# Side-chain chemistry at a minibinder interface with a YbaB/EbfC protein

The site on this YbaB/EbfC family DNA-binding protein from Streptosporangiaceae poses a problem of mixed chemistry. Its helices present leucine, valine and methionine among charged residues, so a partner must cover nonpolar surface while accommodating groups that prefer water. All structures and outcomes here are computed predictions, plausible but unverified by measurement.

Target sequence: MAYQRLTAGADMPTPPSPDDDVERLEQVLIQGRRMMERLQEARAGIRDLTGNAESADGLVKAVSNGQGDIVELRFDPRVMRLDPAALGGQVTRVLQAAQDDAARQARTIVDDALADTANLPEPLDERFIRDRVDQVARNLL

Starting minibinder, 82 residues: SDEEFAEIARWEQRVAEEKGELEALKAVVERLKREEDPRVAIFLFLLAPAVATRLLRRATGEEADELIDLLQEAYEALERAR

Co-folded model of the target and the binder:
């Protein structure tokens, strides 16, 4: 009500033409392609990433993949100087740190890809789309 | 038509409320694959990324792959409707 009184031209918009529909389709296809390229790059980046960690003394090193699996665990021969409990604690901490490093990298890749897709046409914003759809539904009744 | 868009929106929301956002996304993508009207196809497509981006922020590796695959399917269906 109040918004419509402020914008008289919005009460009677010009009907869309076939050329407007073609332009809109092409714009959505261009931005959709960009979105898919960014997401596929993100998927590939996560597949290829490694999380890495080592103990403070450098004697234990671990590598995690982007899925969180440990794919490498290496010891310097000097680890044999540690008692077993100390070694077990060190290994546990290093494994967890490698997994945390991989998860941190994966989160950054996803967040960056989603930030780039925020430049898509206005209709791709989830809240805007739902608000617009709800508005159209109310106007049709 | 605007009435058709309103029906689609209510249908999507109903599926999301009853079965969850992932199932609603799958349903939208399957409907988009069968759609022959480019205007309706655009509308269906624009529903998918908004839901999928929210799900991607919380997804694990396998869930993220499924969401990206669904979005790829939606994009390809839209391209076919050209």
């Amino acid at each position: 009500m109040a918004y419509q009184r402020l914008t008289a031209g919005a009460d009677m918009p010009t009907p869309p033409s076939p050329d407007d529909d073609v332009e809109r389709l092409e714009q959505v296809l261009i931005q959709g392609r960009r979105m898919m390229e960014r997401l596929q790059e993100a998927r590939a980046g996560i597949r290829d990433l490694t999380g890495n960690a080592e103990s403070a003394d450098g004697l234990v090193k671990a590598v995690s993949n982007g899925q969180g699996d440990i794919v490498e665990l290496r010891f310097d021969p000097r680890v044999m100087r540690l008692d077993p409990a100390a070694l077990g604690g060190q290994v546990t901490r290093v494994l967890q740190a490698a997994q945390d490093d991989a998860a941190r990298q994966a989160r950054t890749i996803v967040d960056d890809a989603l930030a780039d897709t925020a430049n898509l046409p206005e209709p791709l914003d989830e809240r805007f789309i739902r608000d617009r759809v709800d508005q159209v539904a109310r106007n049709l009744l | 038509s605007d009435e058709e868009f309103a029906e689609i929106a209510r249908w999507e929301q109903r599926v999301a409320e009853e079965k969850g956002e992932l199932e609603a996304l799958k349903a939208v993508v399957e409907r988009l694959k069968r759609e022959e009207d480019p205007r309706v196809a655009i509308f269906l497509f624009l529903l998918a990324p908004a839901v999928a981006t929210r799900l991607l922020r919380r997804a694990t590796g396998e869930e993220a792959d499924e969401l990206i695959d669904l979005l790829q399917e939606a994009y390809e269906a839209l391209e076919r409707a050209r």

The binder's third helix lies against target Leu25, Val28, Met35 and Leu114, while its fourth runs from target Leu25 to Arg43. Each candidate adds swaps to the running best, initially this starting design.

## The faces of helices 3 and 4

In F45L+E79Y, binder Phe45 starts against target Val28 and Gly32, while binder Glu79 grazes target Leu29. Under this variant, interaction is predicted to be strongly disfavoured. No reliable pose emerges, so contacts cannot show which swap is responsible.

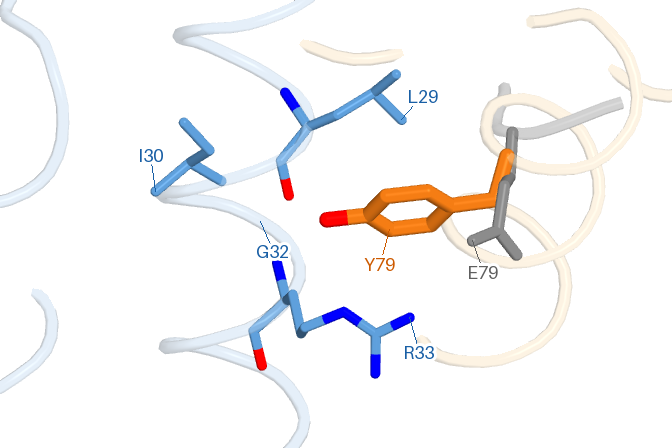
E79Y overlaid on the earlier pose near target Leu29 and Arg33, with the old side chain gray, the new one orange and target residues blue. Each close-up shows one of several predicted models, with close polar atoms joined by dashes; the text goes by what most predictions agree on, which may be fewer bonds.

A6L+I68D changes binder Ala6, which has no steady contact, and Ile68, which rests on target Leu39 and Arg43. Against the running best, the computed outcome is strongly negative for binding. The pose is unresolved, but burying a carboxylate beside leucine is plausibly costly, even with arginine nearby.

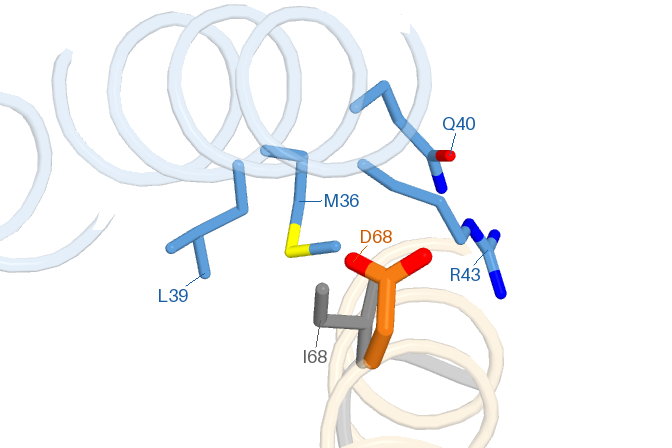
I68D overlaid on the earlier pose near target Leu39 and Arg43.

L47Q+L56M replaces binder Leu47, which skims target Ile129, and binder Leu56, which meets target Leu114. When introduced, the pair has little effect on predicted binding. Methionine reaches target Leu39 and Val110 as well as Leu114, but binder Phe45 leaves target Gly32; gains and losses may cancel.

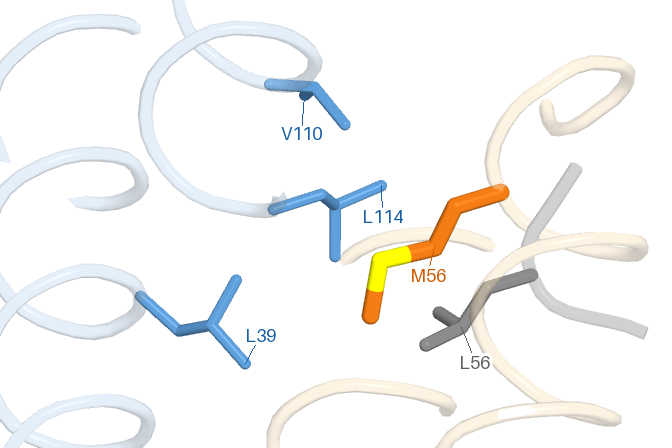
L56M with target Leu39, Val110 and Leu114.

F45W+V51T enlarges the binder's ring over target Val28 and Gly32 and alters binder Val51, which lacks a steady partner. With both present, the binder's hold is expected to stay much the same. Tryptophan lies against target Met35 instead, apparently trading one nonpolar contact for another.

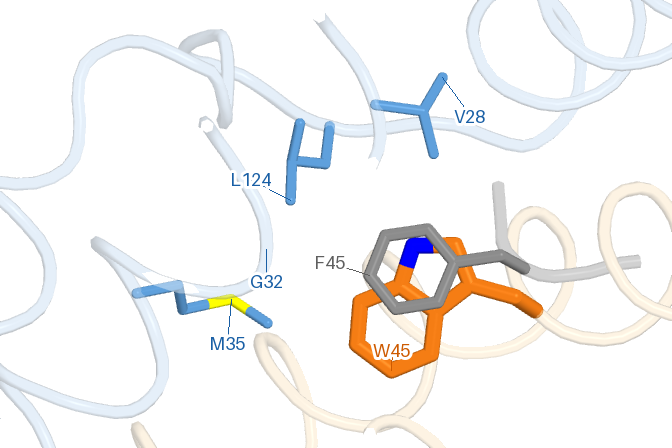
F45W with target Val28, Gly32 and Met35.

L47M+A50G alters binder Leu47, at the edge of target Ile129, and binder Ala50, which makes no lasting contact. The model suggests that affinity stays about where it was. Neither replacement engages the target steadily, probably leaving little to gain or lose.

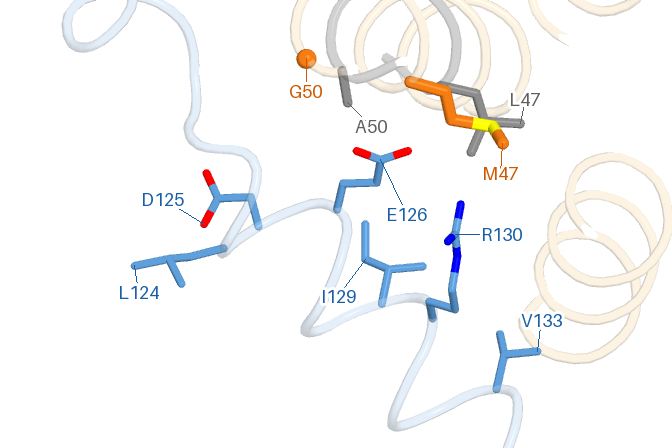
L47M+A50G near target Leu124, Glu126 and Ile129.

R39Q+R57G removes binder arginines that touch target Asp21 and Leu114, respectively. Under this variant, predicted interaction is essentially unaffected. Glutamine keeps the first contact and hydrogen-bonds to target Arg24, while glycine makes a backbone hydrogen bond to target Arg107, perhaps compensating for the missing side chain.

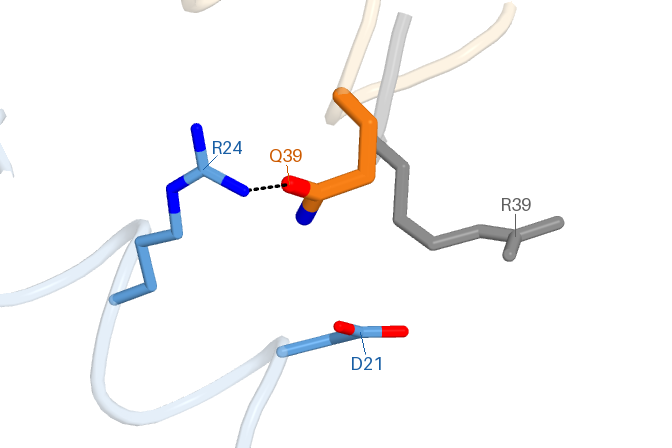
R39Q with target Asp21 and Arg24.

F45L+L78E changes binder Phe45, over target Val28 and Gly32, and binder Leu78, over target Leu25 and Leu29. The computed comparison with the running best is negative for binding. In a shifted pose, the new leucine meets target Val28 and Leu29, the glutamate retains only Leu29, and binder Tyr75 loses its hydrogen bond to that residue's backbone. Both losing a ring and charging a nonpolar patch could contribute.

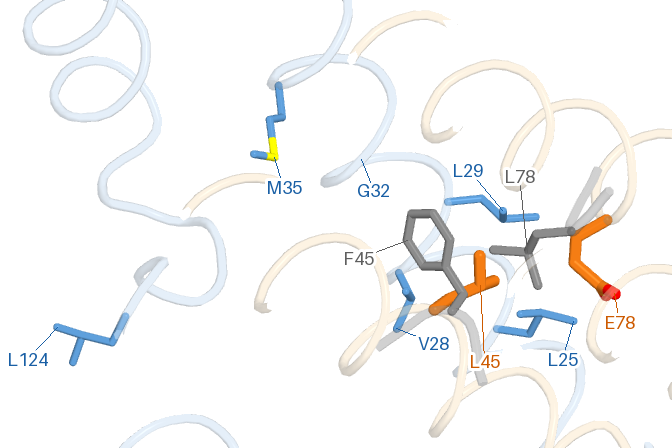
F45L+L78E with target Leu25, Val28 and Leu29.

L47F+E79F puts rings at binder positions that only brush target Ile129 and Leu29, respectively. Introducing them impairs predicted binding. Binder Phe79 now rests on target Leu29 and binder Phe47 stays marginal, while binder Phe45 loses target Gly32. The added bulk may disturb existing packing.

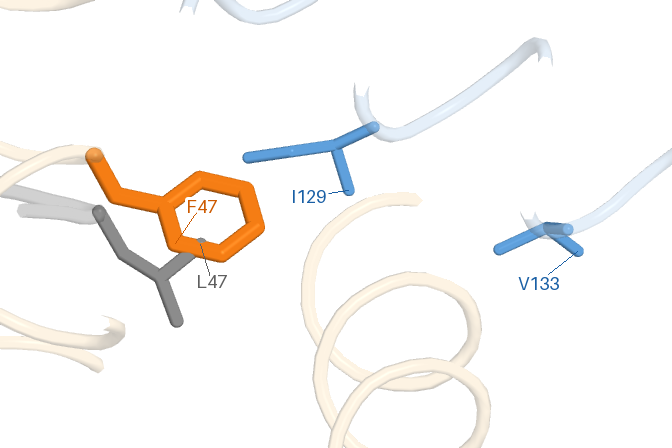
L47F with target Ile129 and Val133.

P38I+A50Q changes binder Pro38 and Ala50, neither in steady contact. Provided both swaps are present, the binder's hold is expected to tighten, and this candidate becomes the running best. The pose shifts, with isoleucine against target Asp21 and Leu25 and glutamine against target Pro123. Using more of helix 3 probably helps, although neither swap is isolated.

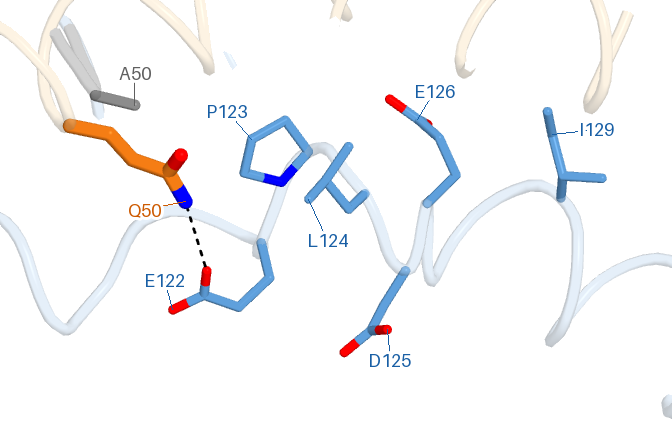
A50Q with target Pro123, Leu124 and Ile129.

R57M+L78K replaces binder Arg57, on target Leu114, and binder Leu78, on target Leu25 and Leu29. The model suggests far lower affinity and finds no dependable pose. Since glycine was earlier tolerated at binder position 57, suspicion falls on the charge at 78, as with L78E, though methionine is not cleared.

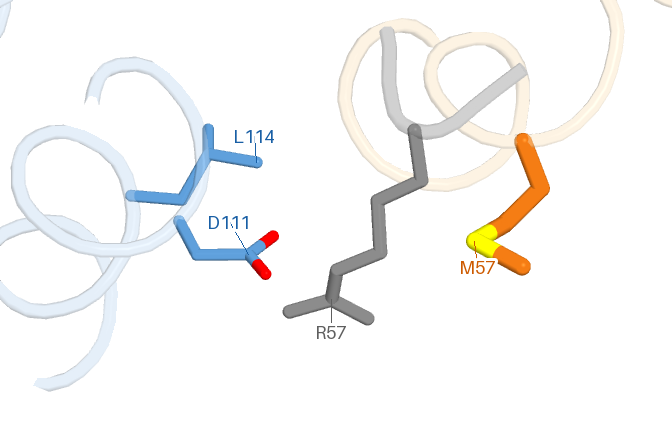
R57M overlaid on the earlier pose near target Asp111 and Leu114.

## The binder surface around the contact face

E21P+A59T changes binder Glu21 in helix 2 and Ala59 in a loop, both without steady target partners. Under this variant, modelled interaction is about unchanged. Neither new residue engages. A shifted pose loses the salt bridge from binder Arg39 to target Asp21 but brings binder Arg82 onto target Leu29, possibly an even exchange.

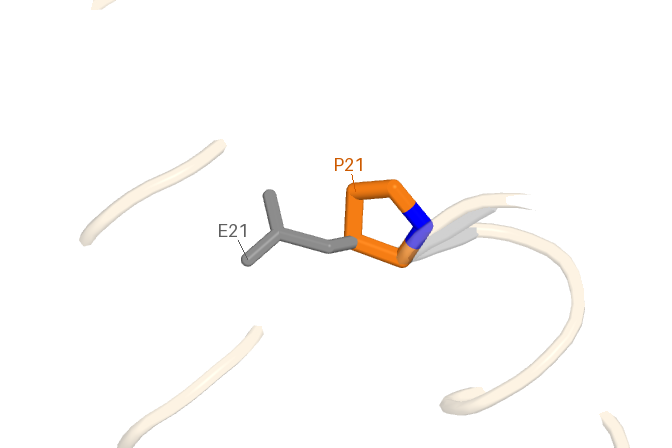
E21P, with the old binder overlaid on the new pose and no target residue nearby.

R10E+A59T pairs the same loop swap with a charge reversal at binder Arg10, also without a steady partner. The computed outcome is roughly flat for binding. Both replacements stay off the target, which likely explains the indifference.

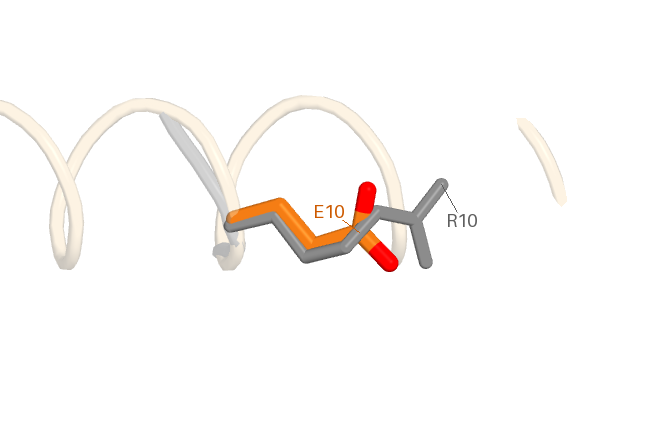
R10E, with the old binder overlaid on the new pose and no target residue in range.

A59T+E66R instead reverses the charge of binder Glu66, which has no lasting contact either. When introduced, these swaps have no appreciable effect on predicted binding. Neither finds a partner, and the arginine presumably faces solvent.

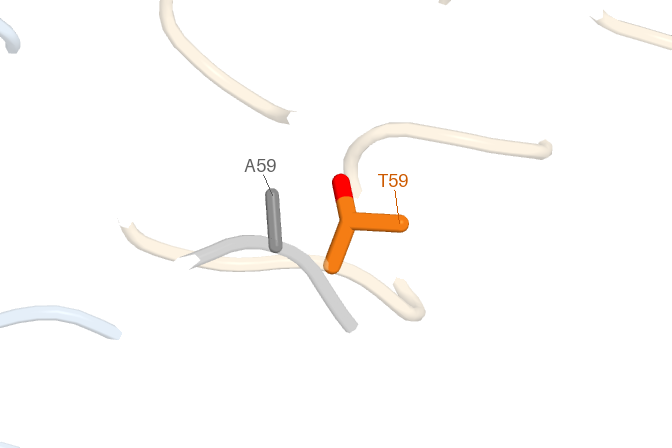
A59T, with no target residue close enough to draw.

## The Arg43 patch and the contacts of helices 1 and 3

I68H+D69W replaces binder Ile68, against target Leu39 and Arg43, and binder Asp69, salt-bridged to that arginine. With both present, the binder's hold is expected to loosen. Histidine keeps the same neighbours, but tryptophan makes no steady contact, and the backbone hydrogen bond between binder Asp65 and target Arg43 disappears. The lost salt bridge and a more polar position 68 are both plausible causes.

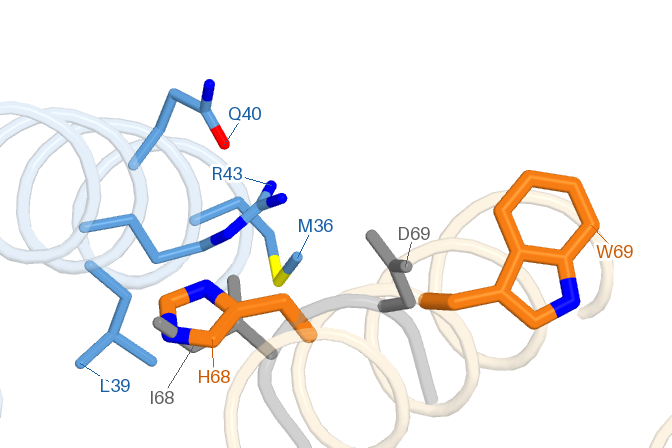
I68H+D69W with target Leu39, Gln40 and Arg43.

F5E+A81L changes binder Phe5, here without steady contact, and Ala81, which grazes target Leu25. The model leaves affinity near its previous level. Glutamate stays unengaged and leucine marginal, suggesting that both are peripheral, although a shifted pose adds contacts elsewhere with target Arg130, Val133 and Val136.

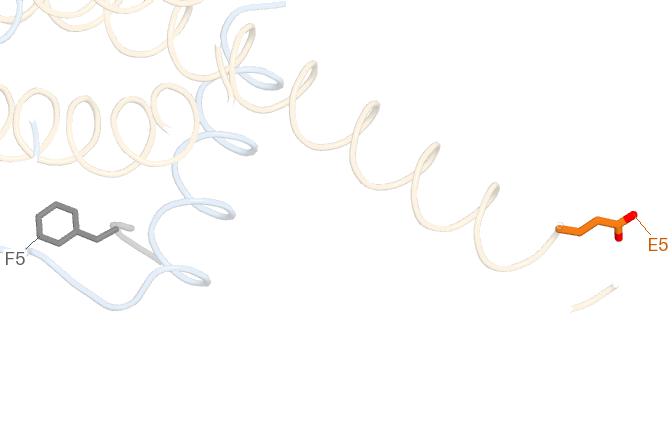
F5E, with the old binder overlaid on the new pose and no target residue nearby.

I42V+L47A shortens binder Ile42, on target Arg24 and Leu25, and binder Leu47, which in this running best meets target Pro123. Under this variant, predicted interaction is disfavoured. Valine scarcely reaches target Leu25, alanine loses contact, and binder Arg39 parts from target Asp21 as the pose moves. The smaller side chains probably leave the interface underfilled.

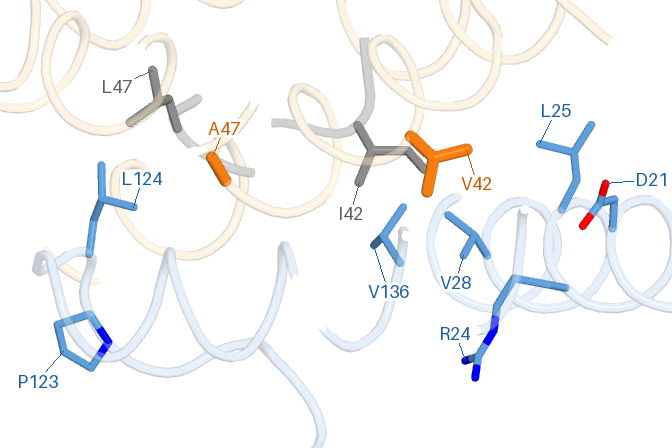
I42V+L47A with target Arg24, Leu25 and Pro123.

T53V+D65V replaces binder Thr53, on target Leu114, and binder Asp65, joined to target Arg43 by a salt bridge and a backbone hydrogen bond. The computed outcome is strongly positive for binding, and the candidate becomes the running best. Binder Val53 keeps target Leu114, while binder Val65 lies against target Arg43 and Ile46. The pose shifts, bringing binder Leu46 onto target Ile129 and binder Leu56 to target Arg107 and Val110. Valine plausibly suits both sites, since even arginine has a nonpolar stem, but the credit cannot be divided between the swaps.

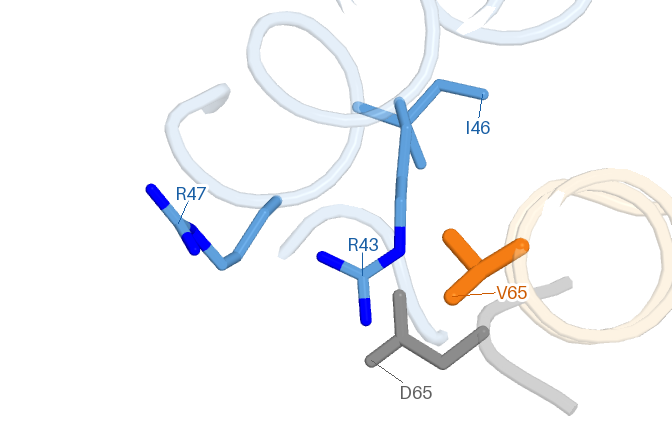
D65V with target Arg43, Ile46 and Arg47.

F5E+L46M changes binder Phe5, now against target Val136, and binder Leu46, against target Ile129. The model suggests that affinity remains much as before. Glutamate loses contact and methionine moves to target Val28. New contacts with target Leu120 and Pro121 in the shifted pose may compensate.

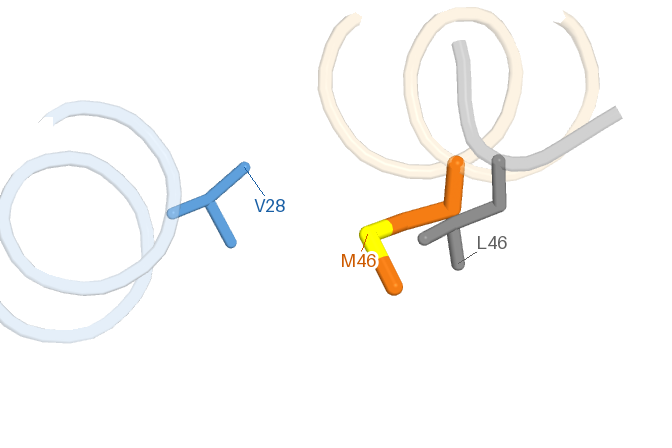
L46M near target Val28, with the old binder overlaid on the new pose.

## The interface as a whole

The overall best design carries P38I+A50Q+T53V+D65V. It is predicted to bind far better than the start, with a confidently modelled interface.

Its sequence: SDEEFAEIARWEQRVAEEKGELEALKAVVERLKREEDIRVAIFLFLLAPQVAVRLLRRATGEEAVELIDLLQEAYEALERAR

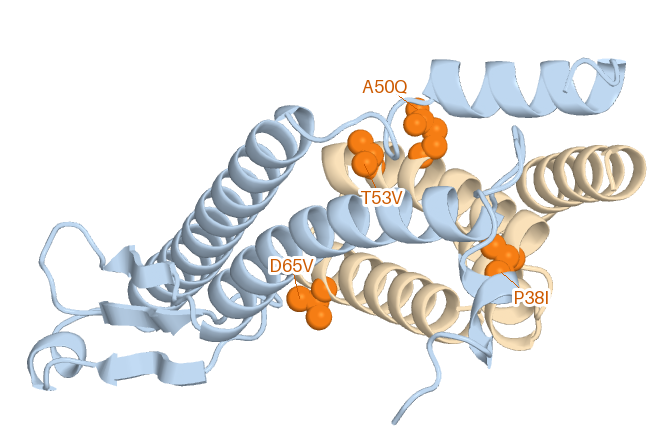
The final complex, with the target pale blue, the binder pale orange and side chains that differ from the start as orange spheres.

The predictions favour a long, mostly nonpolar face. On binder helix 3, this means isoleucines at 38 and 42 against target Leu25, an aromatic ring at 45, and Val53 with leucine or methionine at 56 against target Leu114. Binder Gln50, gained together with Ile38, ends up on target Ile129. On helix 4, binder Val65, Ile68 and Leu78 cover the target from Ile46 to Leu25. Polar links accompany them: binder Asp69 to target Arg43, and the untested binder Gln72, Tyr75 and Arg82 to target Gln40, the Leu29 backbone and Glu26, respectively.

Although all the evidence comes from paired swaps, the predictions argue against charge at binder position 78, polar residues at 68, leucine at 45, aromatic rings at 79, and shortening 42 and 47 together. They are largely indifferent to swaps away from the target, and favour well-fitted aliphatic side chains along the contact face.